Interviewer: The target is CD3324 family protein from an uncultured Acetatifactor species, and the binder is a nanobody, numbered sequentially along its chain.

Target sequence: MSYINADIVLPKELIKEIQKYVNGVNLYIPKVPEAKRACSSYRLELSRRNREIYQLSLQGEKVSELAATYFLSEKSIYRILGEMKRR

Starting nanobody: QVQLVESGGGLVQAGGSLRLSCAASGRTSSILRVGWFRQAPGKERDIVAAITWSFDLTYYADSVKGRFTISRDNAKNTVYLQMNSLKPEDTAVYYCNANVKNFGSGGIYKSWGQGTQVTVSS

This is the structural model for those sequences.
Amino acid sequence: MSYINADIVLPKELIKEIQKYVNGVNLYIPKVPEAKRACSSYRLELSRRNREIYQLSLQGEKVSELAATYFLSEKSIYRILGEMKRR
Amino acid sequence: QVQLVESGGGLVQAGGSLRLSCAASGRTSSILRVGWFRQAPGKERDIVAAITWSFDLTYYADSVKGRFTISRDNAKNTVYLQMNSLKPEDTAVYYCNANVKNFGSGGIYKSWGQGTQVTVSS
Repeated sequence: MSYINADIVLPKELIKEIQKYVNGVNLYIPKVPEAKRACSSYRLELSRRNREIYQLSLQGEKVSELAATYFLSEKSIYRILGEMKRR
Repeated sequence: QVQLVESGGGLVQAGGSLRLSCAASGRTSSILRVGWFRQAPGKERDIVAAITWSFDLTYYADSVKGRFTISRDNAKNTVYLQMNSLKPEDTAVYYCNANVKNFGSGGIYKSWGQGTQVTVSS
């Protein structure tokens, strides 16, 4: 399966708005057609955050401390760590 | 280690604005994120806003979204909280806080500033 979990890339409020239309499904989001250096800056910042979280986890930091530090749920931390391991 | 110094608090009428500053010094490369917390009389210290140190991801409490903006000046190792449309319920001591990676022994520790009073009169 090739999809991204919404709760680690989108704000919760946006997910709630989407859930008014579709829920519990995989949703294709069309790609921006031109070069997107400015459009991808948020995704780049998320990627940098996730790398930092993963490195701290390898150094022995607890999931609960990582969640508190970055204002994420522990569920989101576990998903980030799982996805970083597959890379 | 890391030291934090807050400034910019004061007295302001409802609807007004203030800008808080948090200047970090010491081993600032070990900072993971900086947050603003506040404590009103008789209440617990609550998160207000936070920003990651090495990149620009932000968090805001629901009560301040749209009114407060957190930002960082990398050249000055300083984090700002711009507070607009202030309300009497924003009255509190505002604290700057950093989560800091403790190299050597592992772990994350917290560093706190001294606090700055913000008072919003009706």

Designer: The structures and binding effects discussed here are all computed, not measured, and they could be wrong.

Interviewer: The first round makes one substitution in CDR2, D to H at position 56. How does it compare with the starting design, our first reference?

Designer: Predicted binding is essentially unchanged, so the starting design stays the reference. D56 bonds to the target's E45 through its backbone, and H56 keeps that bond. Because the backbone makes the contact, swapping the side chain may matter little here.

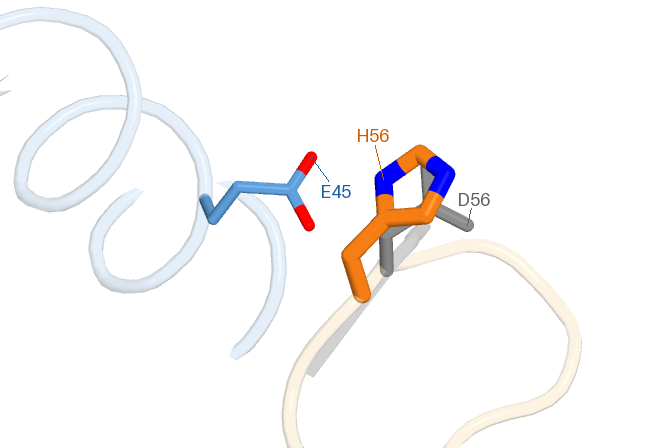
D to H at position 56, with the old side chain gray, the new one orange and the target's E45 blue. The close-ups each come from a single predicted structure, whose polar contacts are dashed; a bond that most other predictions lack is treated as absent in the text.

Interviewer: Next door in CDR2, the second round tries L to F at position 57. L57 lies against the target's Y42, E45, L46 and R49. What happens?

Designer: It is predicted to bind better, and F57 joins the reference. F57 touches the same four target residues, and its larger aromatic ring probably covers more of that surface. There is some reshuffling elsewhere: I108 gains a backbone hydrogen bond to E61, while R33 and D56 lose their hydrogen bonds to T69 and E45.

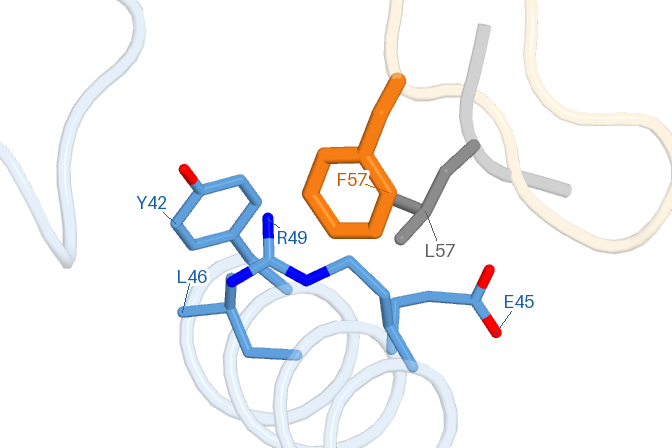
L to F at position 57, beside the target's Y42, E45, L46 and R49.

Interviewer: The third round pairs two CDR3 substitutions, N to F at position 99 and G to D at position 106. N99 hydrogen-bonds to the target's T69, and G106 sits at the edge of E61. Does the pair help?

Designer: No, it ranks far lower, and the reference stands. The model no longer settles on a credible bound arrangement, so there are no new contacts to read. F99 cannot replace the side-chain hydrogen bond, and D106 brings negative charge near E61. Either could be to blame.

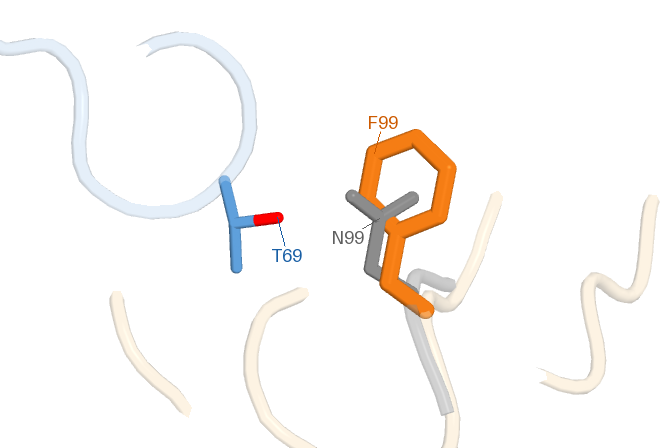
N to F at position 99, laid onto the earlier pose near the target's T69.

Interviewer: Round four stays in CDR3, with K to P at position 101 and I to V at position 108. K101 rests on the target's L56, while I108 touches E61 and bonds to it through its backbone. And the result?

Designer: The calculation strongly disfavors this pair, and the reference is kept. Again no reliable pose emerges. Proline lacks lysine's long side chain and stiffens the loop, a likely problem, but the round cannot separate that from the trimming of I108.

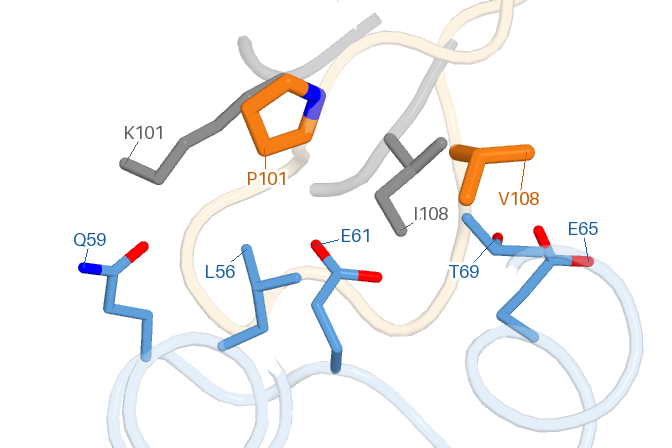
K to P at position 101 and I to V at position 108, near the target's L56, Q59, E61, E65 and T69.

Interviewer: Round five moves to CDR2: S to P at position 54, which has only slight contact with the target's E52, and Y to N at position 59, which lies against F71. How do they fare?

Designer: Together they are predicted to bind much more weakly, so neither is adopted. The binding pose is lost. N59 gives up the aromatic ring that met F71, which may hurt, though rigid P54 could be equally responsible.

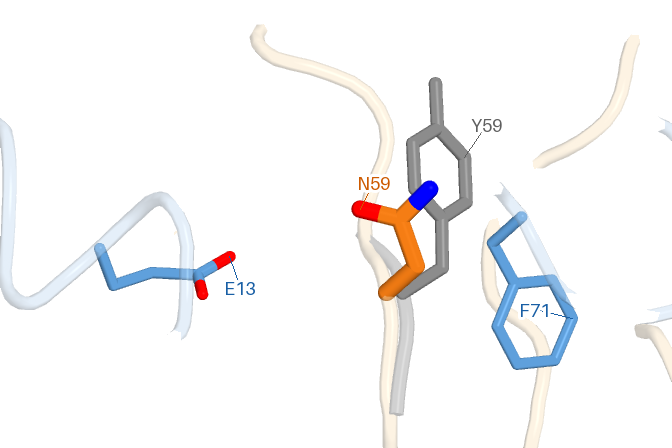
Y to N at position 59, laid onto the earlier pose near the target's E13 and F71.

Interviewer: In round six, two isoleucines become tyrosines: I to Y at position 51 in CDR2, at the fringe of the target's F71, and I to Y at position 108 in CDR3, against E61. Is there room for them?

Designer: Apparently not: predicted binding is sharply reduced, and the reference remains. With no dependable pose, the contacts cannot say why. Both new side chains are bulkier, so crowding is a reasonable guess at one site or both.

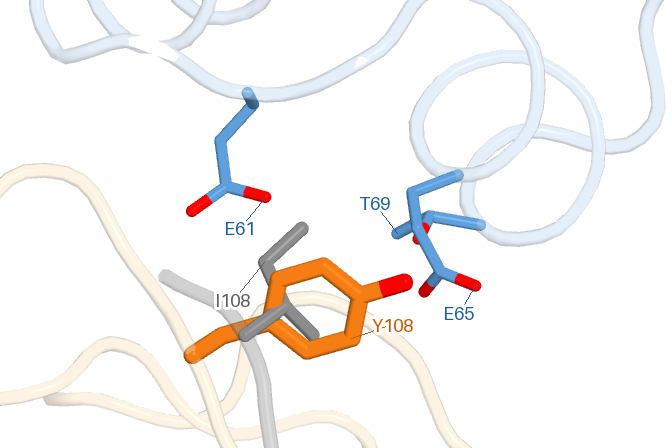
I to Y at position 108, laid onto the earlier pose near the target's E61, E65 and T69.

Interviewer: Round seven returns to position 56 with a single substitution, D to A. In the current reference, D56 has only a marginal contact with the target's E45. Does removing its charge matter?

Designer: It ranks lower, by a plain margin, so D56 stays. A56 has no lasting contact with the target, and T52 also loses its touch on F71. Those small losses don't really explain the result, since removing a negative charge near E45 might have been expected to help.

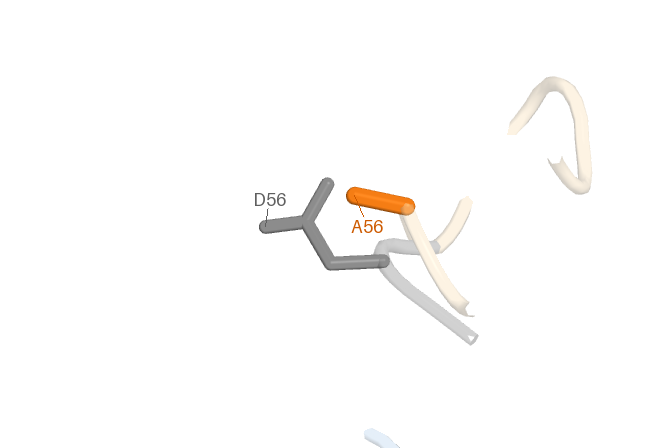
D to A at position 56, with no target residue close enough to be drawn.

Interviewer: Round eight combines A to Y at position 50 in CDR2, where A50 touches the target's F71, with F to L at position 103 in CDR3, which has no steady target contact. What does the calculation say?

Designer: It favors the pair, and both substitutions enter the reference. Y50 now lies against Y70 and F71, and its side chain hydrogen-bonds to the backbone of Y70. L103 still makes no steady contact. The larger aromatic surface at position 50 is a plausible source of the gain, but the pair was never split.

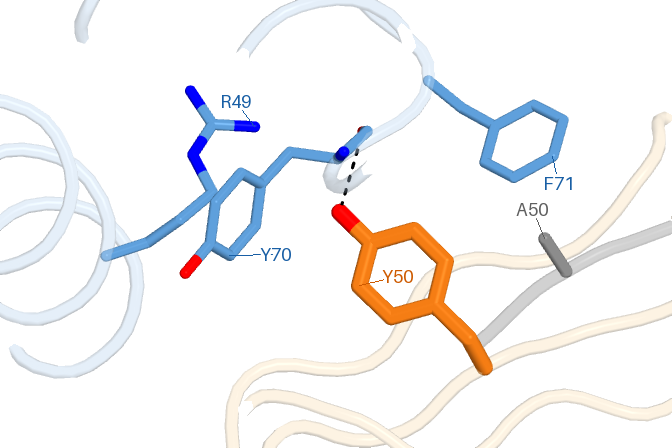
A to Y at position 50, beside the target's R49, Y70 and F71.

Interviewer: Round nine changes neighbors in CDR3, G to V at position 107 and I to V at position 108. G107 bonds to the target's E61 through its backbone, and I108 lies against the same residue. Can valines do the job?

Designer: Not according to the model, which puts the pair far behind the reference. It finds no trustworthy pose. V107 adds bulk where glycine had no side chain, which may disturb the loop, but the change at 108 could contribute too.

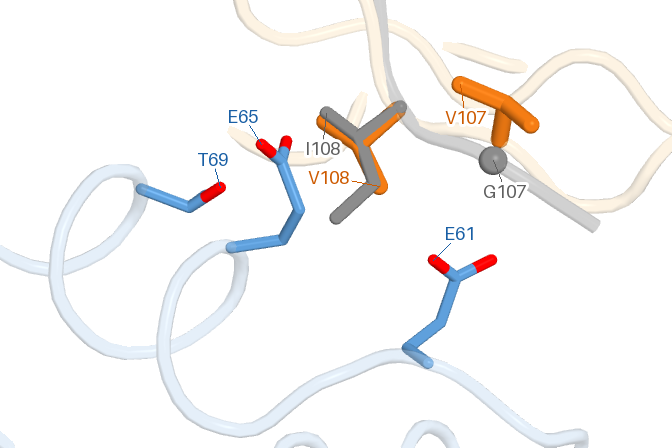
G to V at position 107 and I to V at position 108, near the target's E61, E65 and T69.

Interviewer: Round ten has Y to F at position 59, facing the target's F71, and I to A at position 108, facing E61. One removes a hydroxyl, the other most of a side chain. The outcome?

Designer: Predicted binding drops heavily, and the reference holds. The pose dissolves here as well. F59 keeps the aromatic ring, so the loss of greasy bulk at 108 is the easier suspect, but the round doesn't prove it.

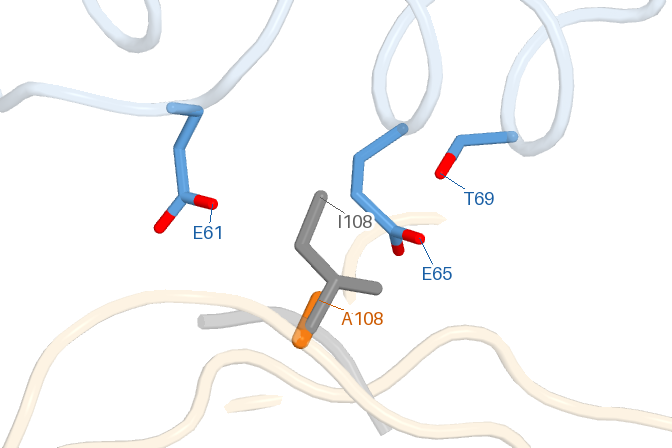
I to A at position 108, laid onto the earlier pose near the target's E61, E65 and T69.

Interviewer: Round eleven takes Y to T at position 50, giving up the ring against the target's Y70 and F71, along with I to V at position 108. Better or worse?

Designer: Much worse, by prediction, so Y50 and I108 both stay. No firm pose is found, and the blame cannot be divided. Still, I to V at 108 has now failed with three different partners, which hints that even a slightly smaller side chain is unwelcome there.

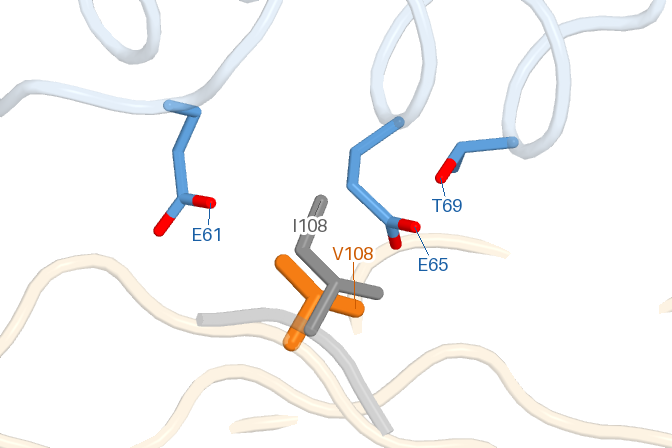
I to V at position 108, laid onto the earlier pose near the target's E61, E65 and T69.

Interviewer: Round twelve is all CDR2: Y to H at position 50, and F to L at position 55, where F55 meets the target's R48, R49 and E52. Does it hold up?

Designer: It does not; the pair is strongly disfavored, and the reference is unchanged. The model loses the bound arrangement. L55 lacks the aromatic ring that sat beside two arginines, a possible cause, but H50 changed at the same time.

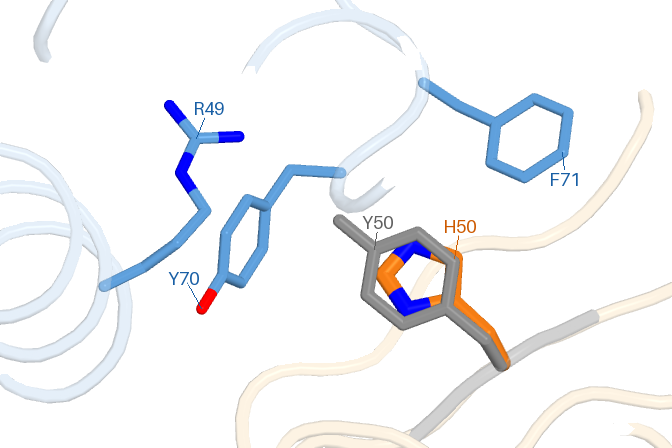
Y to H at position 50, laid onto the earlier pose near the target's R49, Y70 and F71.

Interviewer: Round thirteen puts R to S at position 33 in CDR1, where R33 hydrogen-bonds to the backbone of the target's T69, and Y to A at position 50, restoring the starting residue. What does that do?

Designer: It is predicted to bind more tightly, and both substitutions are carried forward. S33 keeps the hydrogen bond to T69's backbone and also touches T69 and F71. A50 gives up the bond to Y70 but still meets F71. Two smaller side chains may let the surfaces sit closer: K101 gains a hydrogen bond to Q59, though N99 loses its own to T69.

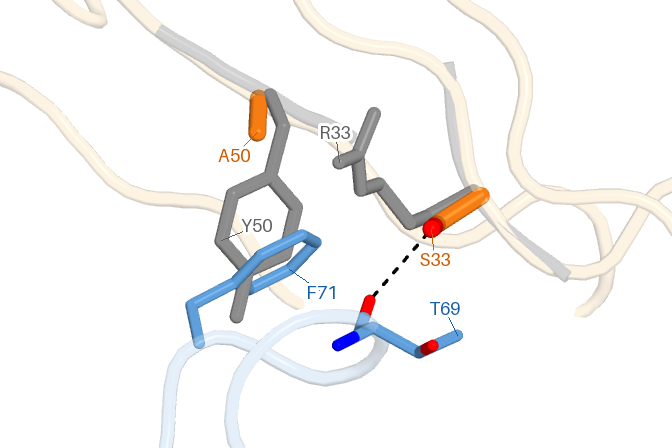
R to S at position 33 and Y to A at position 50, near the target's T69 and F71.

Interviewer: Round fourteen joins S to R at position 54, on the fringe of the target's E45, R48 and E52, with G to S at position 107, whose backbone bonds to E61. Is there a gain?

Designer: None to speak of: the two rank about level, and the reference stays. R54 forms a salt bridge with E52, as opposite charges should, while S107 loses the backbone bond to E61. One may offset the other.

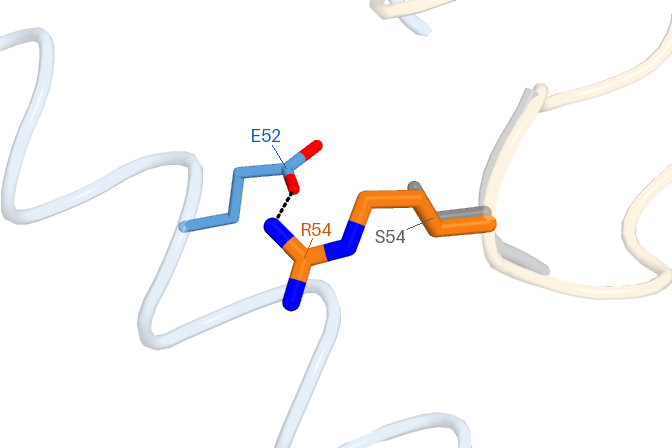
S to R at position 54, beside the target's E52.

Interviewer: Round fifteen tests position 108 alone, I to W. I108 currently lies against the target's E61 and T69 and bonds to E61 through its backbone. Does a large aromatic fit?

Designer: The prediction is a steep loss, so I108 remains. No convincing pose survives. With nothing else changed, this loss belongs to the tryptophan, which is probably too big for the space.

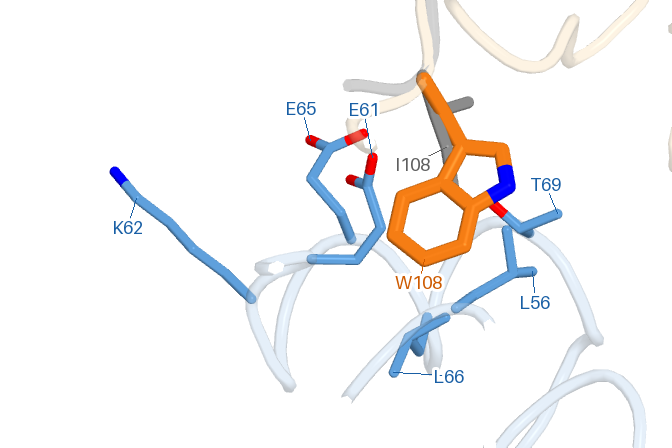
I to W at position 108, laid onto the earlier pose near the target's L56, E61, K62, E65, L66 and T69.

Interviewer: Round sixteen pairs F to Y at position 57, against the target's Y42, E45, L46 and R49, with Y to V at position 59, against F71. Where does it land?

Designer: Far below the reference, which is retained. This time there is a pose to read. Y57 gains a hydrogen bond to R49 but loses touch with Y42 and E45, while V59 still meets F71 without an aromatic ring. Those losses point the right way but seem modest for so large a drop.

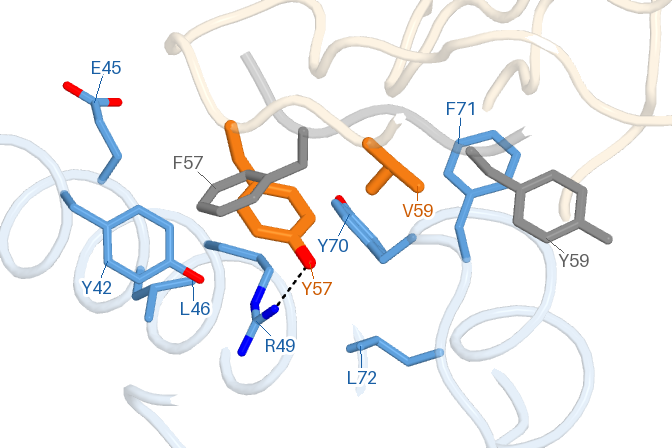
F to Y at position 57 and Y to V at position 59, near the target's Y42, E45, L46, R49, Y70, F71 and L72.

Interviewer: So which design ends up on top?

Designer: The reference from round thirteen. It differs from the start by S33, F57 and L103, and its predicted binding is far better, with moderate confidence in the modelled interface.

Final nanobody: QVQLVESGGGLVQAGGSLRLSCAASGRTSSILSVGWFRQAPGKERDIVAAITWSFDFTYYADSVKGRFTISRDNAKNTVYLQMNSLKPEDTAVYYCNANVKNLGSGGIYKSWGQGTQVTVSS

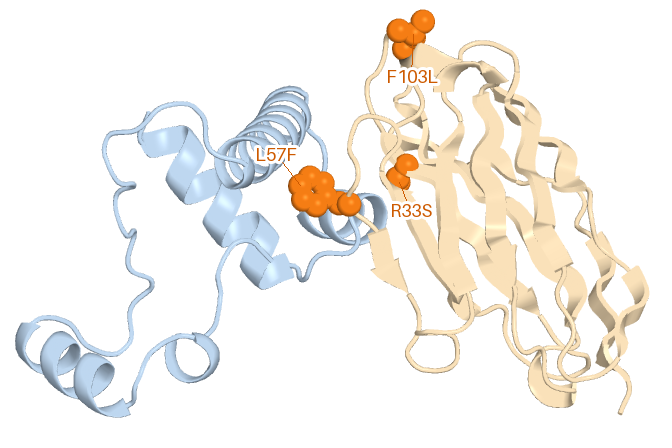
The whole final complex, with the target pale blue, the binder pale orange and the side chains that differ from the start as orange spheres.

Interviewer: What does this target want from a binder?

Designer: The predictions favor a greasy, aromatic CDR2. F57 against Y42, E45, L46 and R49 is the clearest gain, because L to F was tested alone. F55 beside R48 and R49, and Y59 against F71, are best kept, though their replacements failed only in pairs. At 33, a small polar residue that can bond to T69's backbone looks suitable alongside a small A50. Y50 also did well earlier, so the best choice there seems to depend on its surroundings.

In CDR3, keep I108. Tryptophan failed there by itself, and valine, alanine and tyrosine failed in company, so both larger and smaller side chains look risky. G107 offers a backbone bond to E61; valine there fell in a pair, while serine was tolerated in one. N99 and K101 also merit keeping, with less certainty. L103 touches nothing steadily, so its value is unresolved.

At 56, aspartate is the safe choice: histidine matched it in the starting design, but alanine later lost ground. At 54, arginine can reach E52 without a net predicted gain, while proline appeared only in a failed pair. Above all, avoid trading away the aromatic contacts in CDR2 or resizing I108.